# A nanobody against a bacterial cytoplasmic protein

Our target is a cytoplasmic protein from bacteria: MRELDELFAALARSRFRSSFKLNAHDRAYLHAKGLSLIQDHARDFIAKRLAPAVIANDGKQTPYRGHPVFVAQHATACCCRGCLQKWHLIPAGRALSADEQAYVVRVLVHWLENVD

Our starting nanobody, numbered sequentially along its chain, is: EVQLVESGGGVVQPGRSLRLSCAASGFNLEFYANHWVRQAPGKGLEWIGNIFMSEATEYNPSLKSLVTISRDDSTNTLYLQMNSLRAEDTAIYYCARSLHYGGPGGFNLGGFDSWGKGTLVTVSS

A model of the two together, with the target as the first chain:
């Protein structure tokens, strides 16, 4: 796991990661629902779609559309277990701990807070 | 237990509108992509459209002007609004849950993990 200031400085240097933006629908949805509710959605998506030790579609389990959290996952390299290992120093091959899940959600919320 | 229960079907006259409901239990609709699919007599399954977690929608291009999918998270209910009904809209209508994606890819790739039993709509003069 990494310090957020260090992580976001590194992400800003990546052309691919810095290219992700919310479209107008996702921005409106985020504003209408509020960040607290979207954080609850993020906890669920991370627990169910990213945290398991074995993921059937590893590398493809995070959609590029359908929720603002999915865009945040791609922008912050929280989209697959390989990206978590490379960018966040979280080993693949085991389930994410509760602390690791909370860290990922904190990264996503930080990105979502700064999209405007 | 995950359940999806469709209702609101029946006999309607051509040109009328109808709203179908799908009551979900055992999960919250807002965490999944949810779909409407229909099967006309003697035909295969036809994908109508879906609503994403974010409430964005996608529709079968041939039906796009005639249908609207919506969701009420407070009642955990999915809706299909159908307008200008025709005899060819006679079918059993199903709601379905998808883990991953919207569009016919979820339908055709076996991406639906839960289905309702369907509700019959008969468009007859």
């Amino acid at each position: 796991m990494r310090e957020l200031d260090e992580l976001f400085a590194a992400l800003a240097r990546s052309r691919f990661r810095s290219s992700f933006k919310l479209n107008a629908h996702d921005r409106a949805y985020l504003h209408a629902k509020g960040l607290s509710l979207i954080q609850d959605h993020a906890r669920d998506f991370i627990a169910k779609r990213l945290a398991p030790a074995v993921i059937a579609n590893d590398g493809k389990q995070t959609p590029y559309r359908g929720h603002p959290v999915f865009v945040a996952q791609h922008a912050t390299a929280c989209c697959c277990r390989g990206c978590l290992q490379k960018w966040h120093l979280i080993p693949a091959g085991r389930a994410l701990s509760a602390d690791e899940q909370a860290y990922v959600v904190r990264v996503l919320v930080h990105w979502l807070e700064n999209v405007d | 237990e995950v359940q999806l229960v469709e209702s609101g079907g029946g006999v309607v006259q051509p040109g009328r509108s109808l709203r179908l409901s799908c009551a979900a239990s055992g999960f919250n609709l807002e965490f999944y992509a949810n779909h409407w699919v229909r099967q006309a007599p003697g035909k295969g399954l036809e994908w109508i459209g879906n609503i994403f977690m974010s409430e964005a929608t996608e529709y079968n291009p041939s039906l796009k002007s005639l249908v609207t999918i919506s969701r009420d998270d407070s009642t955990n209910t999915l809706y299909l609004q159908m307008n200008s009904l025709r005899a060819e809209d006679t079918a059993i209508y199903y709601c379905a849950r998808s883990l991953h994606y919207g569009g016919p890819g979820g339908f055709n790739l076996g991406g639906f993990d839960s289905w309702g039993k369907g509700t019959l709509v008969t468009v007859s003069s």

All structures and binding outcomes here are computed predictions, untested by experiment.

## CDR1 and the target's His41

We begin with E30Q, in the binder's CDR1, which is predicted to bind about as well as the starting design. Glu30 rests against the target's His41 and hydrogen-bonds to it. Gln30 keeps the bond without the packing, while over in CDR3, the binder's His100 picks up contacts with target Asn57 and the backbone of Gln61. A neutral amide can apparently stand in for an acid of the same length. The starting design remains our parent sequence, the best so far and the one we mutate next.

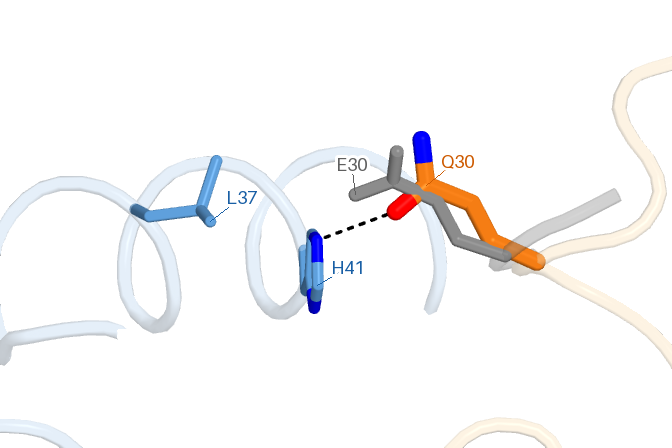
E30Q is shown with the old side chain in gray, the new one in orange, and target residues Leu37 and His41 in blue. In every panel, a dashed line is a polar contact in that particular model; the text counts only contacts that most of the models share.

## CDR2 and the neighboring CDR1

Moving to CDR2, F52S is predicted to bind far worse. Phe52 lies against Arg65 and Gly66 in a loop of the target, where a flat ring can cover both an arginine side chain and the exposed backbone of a glycine. With serine, the nanobody has no reliable placement on the target, probably because so small a residue cannot supply that surface.

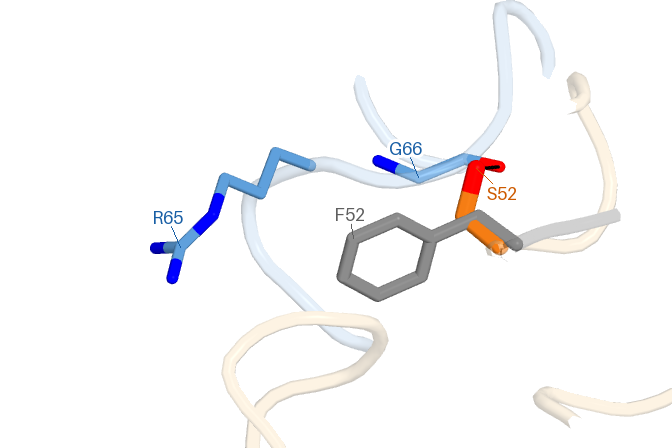
F52S is shown beside target residues Arg65 and Gly66.

Next door, M53G is also predicted to weaken binding greatly. Met53 nestles against the target's Phe45, His67 and Phe70, and its backbone hydrogen-bonds to Tyr29. A flexible, nonpolar side chain is well suited to fitting among these rings. Glycine removes it and may loosen CDR2 as well, and either effect could explain why no convincing complex emerges.

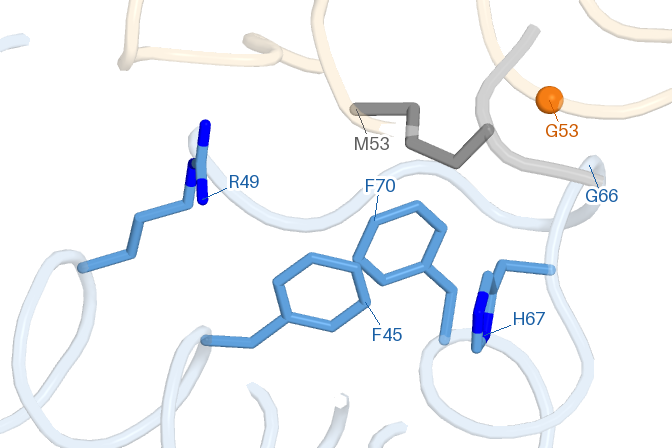
M53G is shown among target residues including Phe45, His67 and Phe70.

Back in CDR1, the F31A variant is predicted to bind much worse. Phe31 sits along a target helix, touching His41, Asp44 and Phe45, with a backbone hydrogen bond to Arg49. Alanine has the same backbone groups, yet the bound arrangement becomes uncertain. We can infer that the ring's broad contact with the helix is what goes missing.

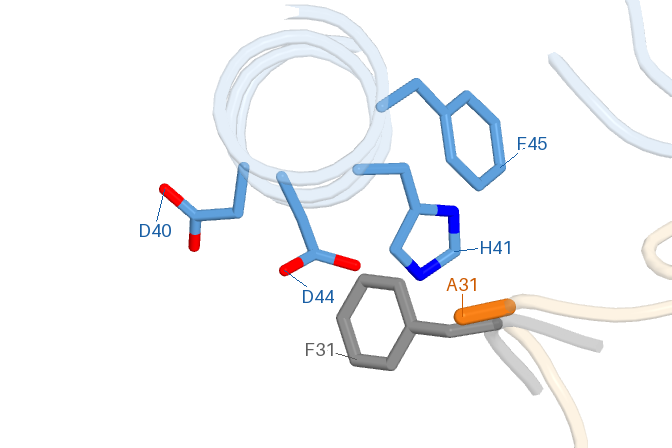
F31A is shown with target residues Asp40, His41, Asp44 and Phe45.

With S54Q, in CDR2, binding is predicted to weaken sharply. Ser54 fits closely against the target: it touches Tyr29, its backbone hydrogen-bonds to His25, and both its backbone and its hydroxyl bond to the backbone of Gly66. Glutamine can form hydrogen bonds too, but it is probably too long to let the chains approach so closely. The variant cannot be placed with confidence.

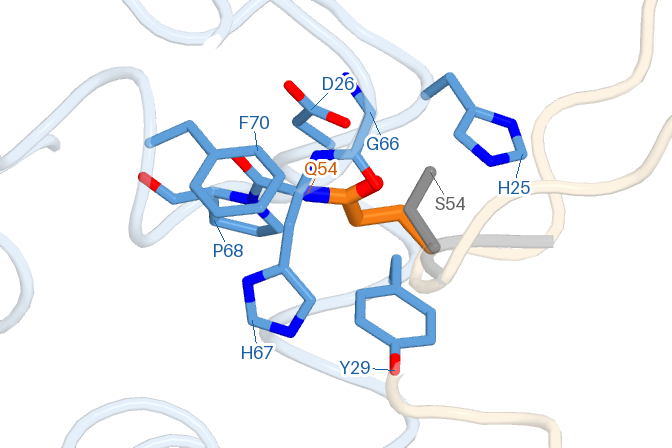
The S54Q variant is laid onto the parent's pose, near target residues including His25, Tyr29 and Gly66.

Returning to position 52, F52D is predicted to bind far worse. We might imagine aspartate pairing with the target's Arg65, but no dependable binding mode appears. Like serine, it gives up the ring that covers Arg65 and Gly66, which suggests that a complementary charge is no substitute for packing here.

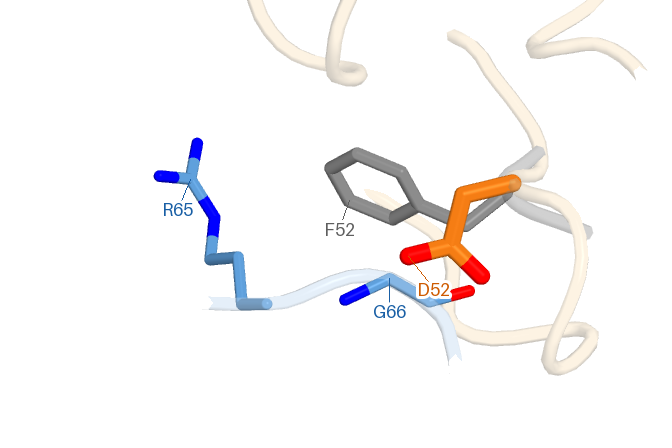
The F52D variant is overlaid on the parent's pose beside target Arg65 and Gly66.

Now take E30D, in CDR1, which is predicted to bind better. Aspartate keeps the charge of glutamate on a side chain one carbon shorter, and it preserves both the hydrogen bond and the packing with target His41. Nearby, the binder's Tyr32 gains a hydrogen bond to target Lys48. The shorter reach may let CDR1 settle more favorably along the helix. We carry E30D forward in the parent sequence.

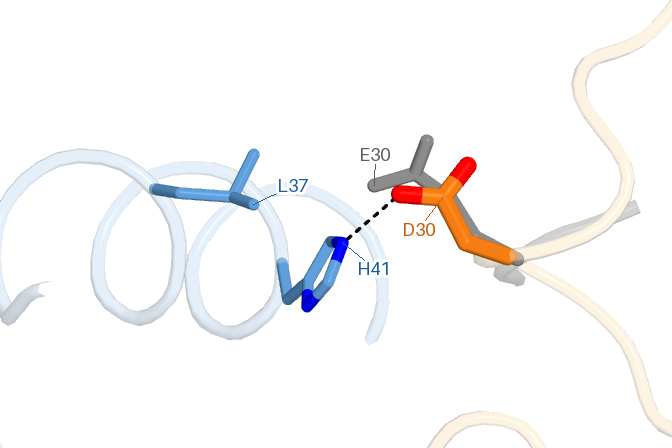
E30D is shown next to target residues Leu37 and His41.

## CDR2 and the target's Tyr29

On this new parent, S54W is predicted to weaken binding severely. Tryptophan replaces the hydroxyl that bonds to target Gly66 with a bulky double ring, right where the binder meets His25 and Tyr29, and no trustworthy fit is found. Glutamine and tryptophan differ greatly in chemistry, so their shared outcome points to a shortage of room, the loss of serine's bond, or both.

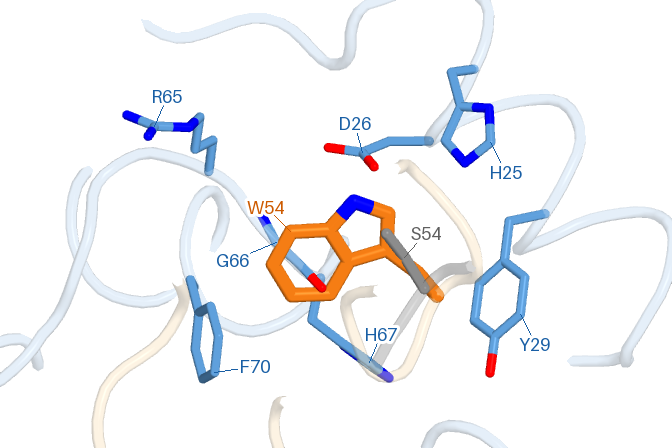
The S54W variant is superimposed on the parent's pose, with target residues including His25, Tyr29 and Gly66.

One residue along, E55Y is predicted to bind far worse. Glu55 leans on the target's Tyr29 and forms a salt bridge with Lys33. Tyrosine could in principle pack against another tyrosine, but it offers the lysine no negative charge. The nanobody's position becomes unclear, plausibly because the salt bridge is lost or the ring is hard to accommodate.

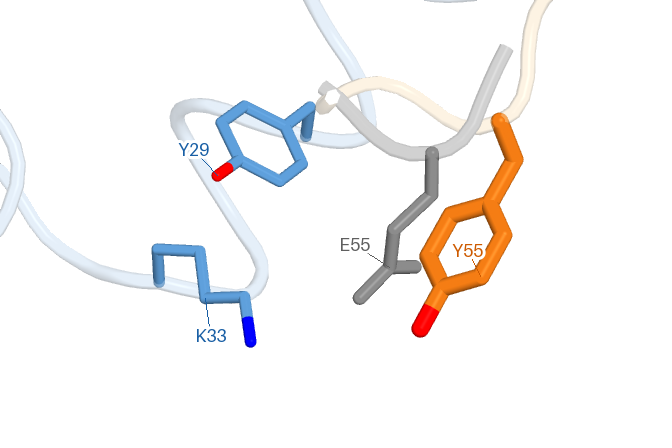
E55Y is shown with target residues Tyr29 and Lys33.

## CDR1 and CDR2 along the target's helices

In CDR1, D30T is predicted to weaken binding greatly. Where Asp30 engages target His41, Thr30 makes no lasting contact. Elsewhere, the binder's Tyr32 loses its bond to target Lys48, and the backbone of binder Met53 loses its bond to target Tyr29. The binder's Phe31 picks up a contact with target Phe45 that it also has in the starting design, but that does not compensate. A short side chain that branches next to the backbone seems to unsettle the interface as far away as CDR2.

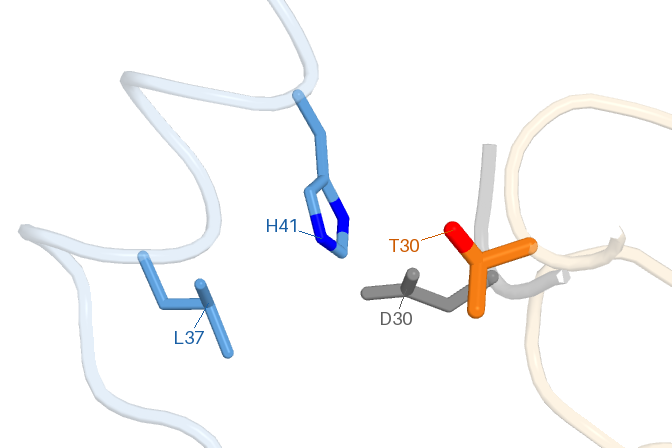
D30T is shown beside target residues Leu37 and His41.

Two residues along, Y32F is predicted to bind far worse. Tyr32 hydrogen-bonds to the target's Lys48, and phenylalanine keeps the ring while removing only the hydroxyl that makes this bond. Even so, we no longer get a reliable picture of the complex. The hydroxyl appears to matter a great deal here, presumably as a partner for the lysine's charged tip.

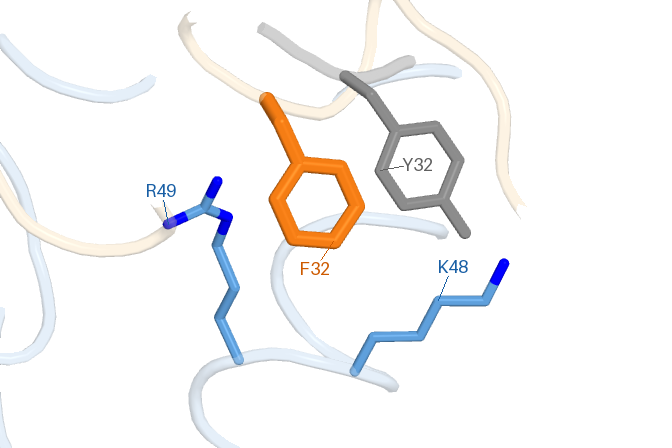
Y32F is shown with target residues Lys48 and Arg49.

The CDR2 variant A56Q is predicted to bind worse. The binder's Ala56 touches the target's His25 and hydrogen-bonds to it through the backbone. Gln56 still touches the histidine, but the bond is gone. Perhaps the larger side chain nudges the main chain out of line, which is one way a mutation can cost a bond that the side chain never made.

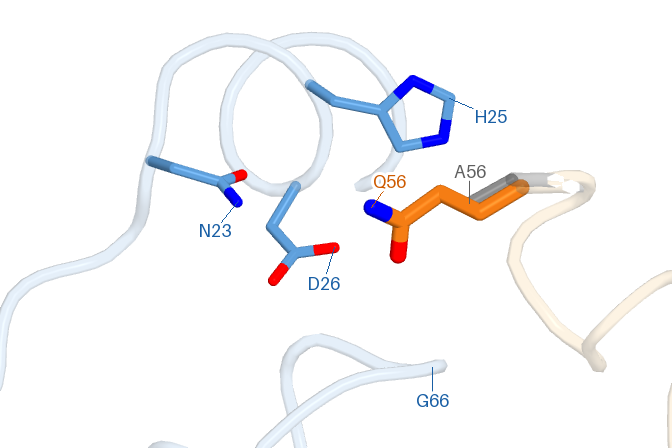
A56Q is shown with target residues Asn23, His25, Asp26 and Gly66.

For Y32D, in CDR1, the prediction is much weaker binding. Tyr32 hydrogen-bonds to the target's Lys48, whereas Asp32 forms a salt bridge with the neighboring Arg49. So a new charge pair can appear in a much poorer interface. It probably cannot repay the loss of tyrosine's reach and its bond to the lysine.

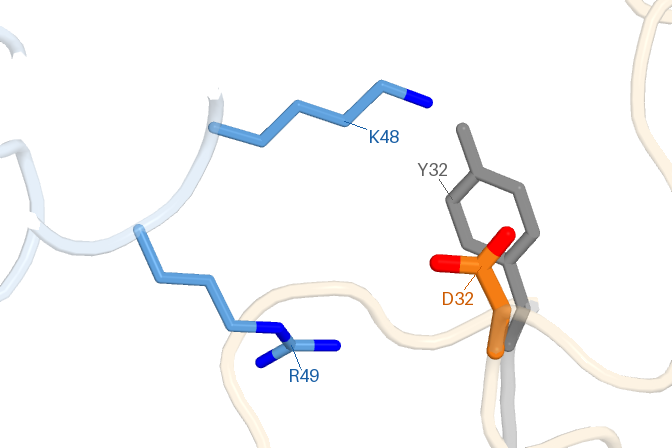
Y32D is shown alongside target residues Lys48 and Arg49.

At position 30 again, D30S is predicted to bind worse, though the drop is smaller than with threonine. Serine keeps the hydrogen bond to target His41, which may account for the milder result, but loses the packing. Glutamine also loses that packing, at no cost relative to glutamate, so packing alone is an incomplete explanation. Aspartate's combination of length and charge may be what suits this spot.

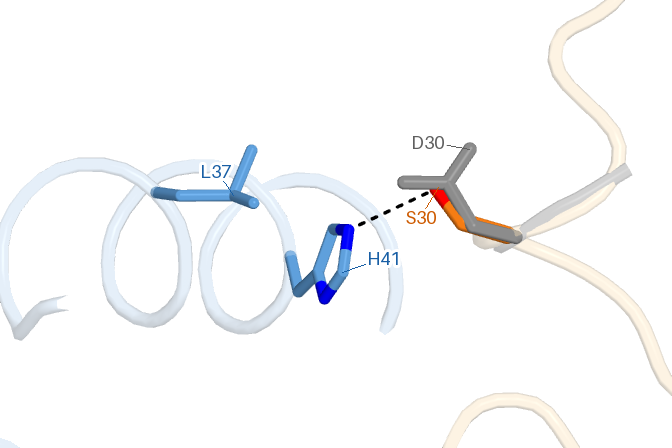
D30S is shown near target residues Leu37 and His41.

## CDR3 and CDR1 around the target's Arg49

Turning to CDR3, H100V is predicted to weaken binding drastically. In the parent, His100 only grazes the target's Arg49, yet with valine the complex has no well-defined arrangement. That faint contact does not explain so large an effect.

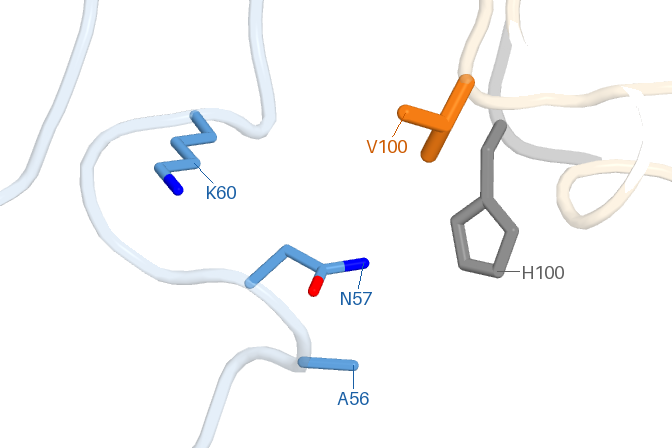
H100V is shown with the target's Ala56, Asn57 and Lys60.

H100E, too, is predicted to bind far worse. An acid near target Arg49 sounds reasonable, but again no credible binding geometry results. With both a nonpolar and a charged replacement disfavored, we might suspect that histidine helps shape CDR3, although the contacts cannot establish this.

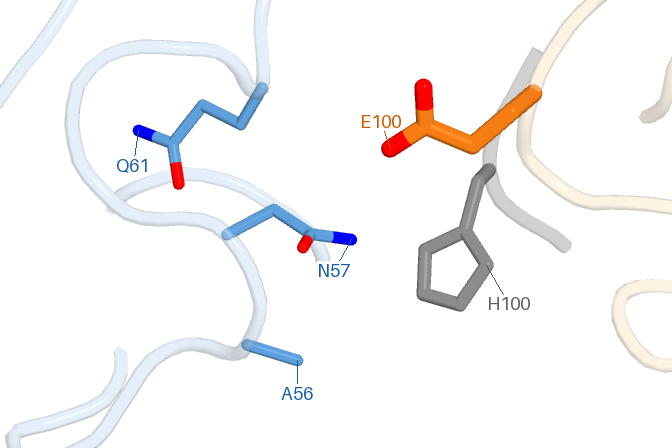
The H100E variant is laid onto the parent's pose, beside the target's Ala56, Asn57 and Gln61.

At the adjacent position, Y101F is predicted to strengthen binding. Tyr101 hydrogen-bonds to the backbone of target Lys60 and rests on Gln61. Without the hydroxyl, Phe101 lies against target Pro63 instead, a good nonpolar partner for an aromatic ring. The binder's His100 also gains a hydrogen bond to target Asn57, and the backbone of binder Gly103 gains one to target Arg65. Releasing the hydroxyl's tether may let CDR3 find a better fit. Y101F joins E30D in the parent sequence.

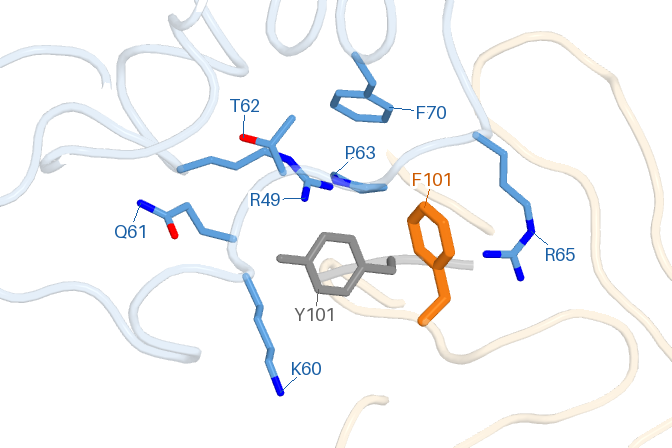
Y101F is shown among target residues including Lys60, Gln61, Pro63 and Arg65.

Back in CDR1, Y32V is predicted to bind much worse. Valine is short and nonpolar, so it cannot reproduce the hydrogen bond from Tyr32 to target Lys48, and the nanobody's placement is left in doubt. Phenylalanine, aspartate and valine all lack a hydroxyl held out on a long side chain, which suggests that this is the feature position 32 needs.

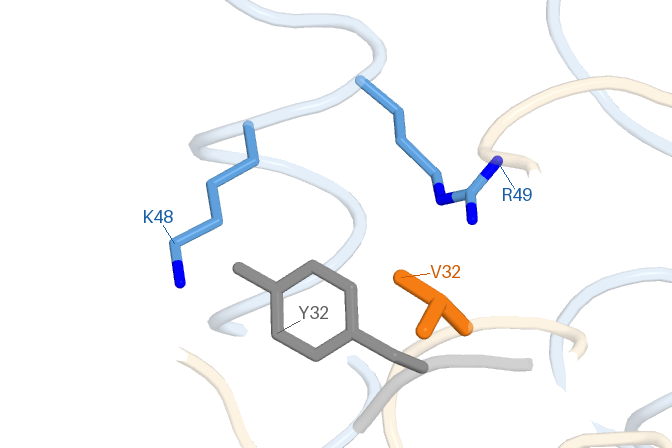
Y32V is shown next to target residues Lys48 and Arg49.

## The interface as a whole

Our best design overall carries E30D+Y101F: EVQLVESGGGVVQPGRSLRLSCAASGFNLDFYANHWVRQAPGKGLEWIGNIFMSEATEYNPSLKSLVTISRDDSTNTLYLQMNSLRAEDTAIYYCARSLHFGGPGGFNLGGFDSWGKGTLVTVSS

It is predicted to bind far better than the starting design, although we can place only moderate confidence in its modelled interface.

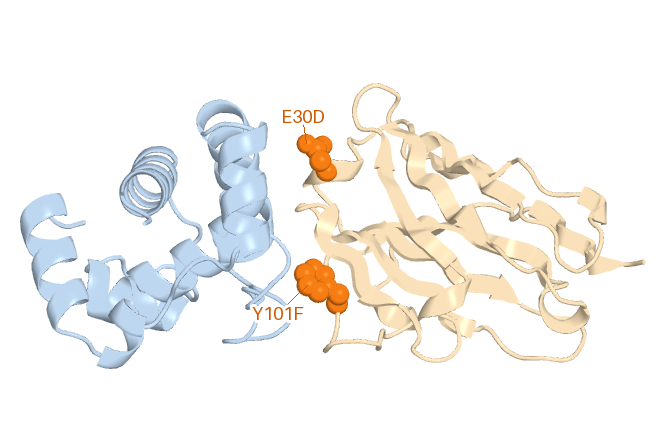
The whole final complex is shown with the target in pale blue, the binder in pale orange, and the side chains changed by E30D+Y101F as orange spheres.

So what does this target want from a binder? The predictions favor large nonpolar side chains at four binder positions: Phe31 against the target helix bearing His41 and Asp44, Phe52 over target Arg65 and Gly66, Met53 among target Phe45, His67 and Phe70, and Phe101 on target Pro63.

Around these, they favor polar groups with a particular reach. Aspartate is the best residue tried at binder position 30, facing target His41. Tyr32 offers its hydroxyl to target Lys48, Glu55 its charge to target Lys33, and His100 a hydrogen bond to target Asn57. The binder's Glu58 and framework Asp73 add salt bridges to target Arg65 and Lys33, respectively, though no variant tests them. Where the backbone of CDR2 meets the target, small residues are preferred, namely Ser54 and Ala56.

The predictions argue against shrinking binder positions 31, 52 or 53, enlarging 54 or 56, putting threonine or serine at 30, or replacing Tyr32, Glu55 or His100. They also give no support to adding an acid simply because a target arginine is near, since that is disfavored at 32, 52 and 100. And they suggest judging each tyrosine by its surroundings: keep the hydroxyl at 32, where it meets a lysine, and leave it off at 101, where the bare ring can lie against a proline.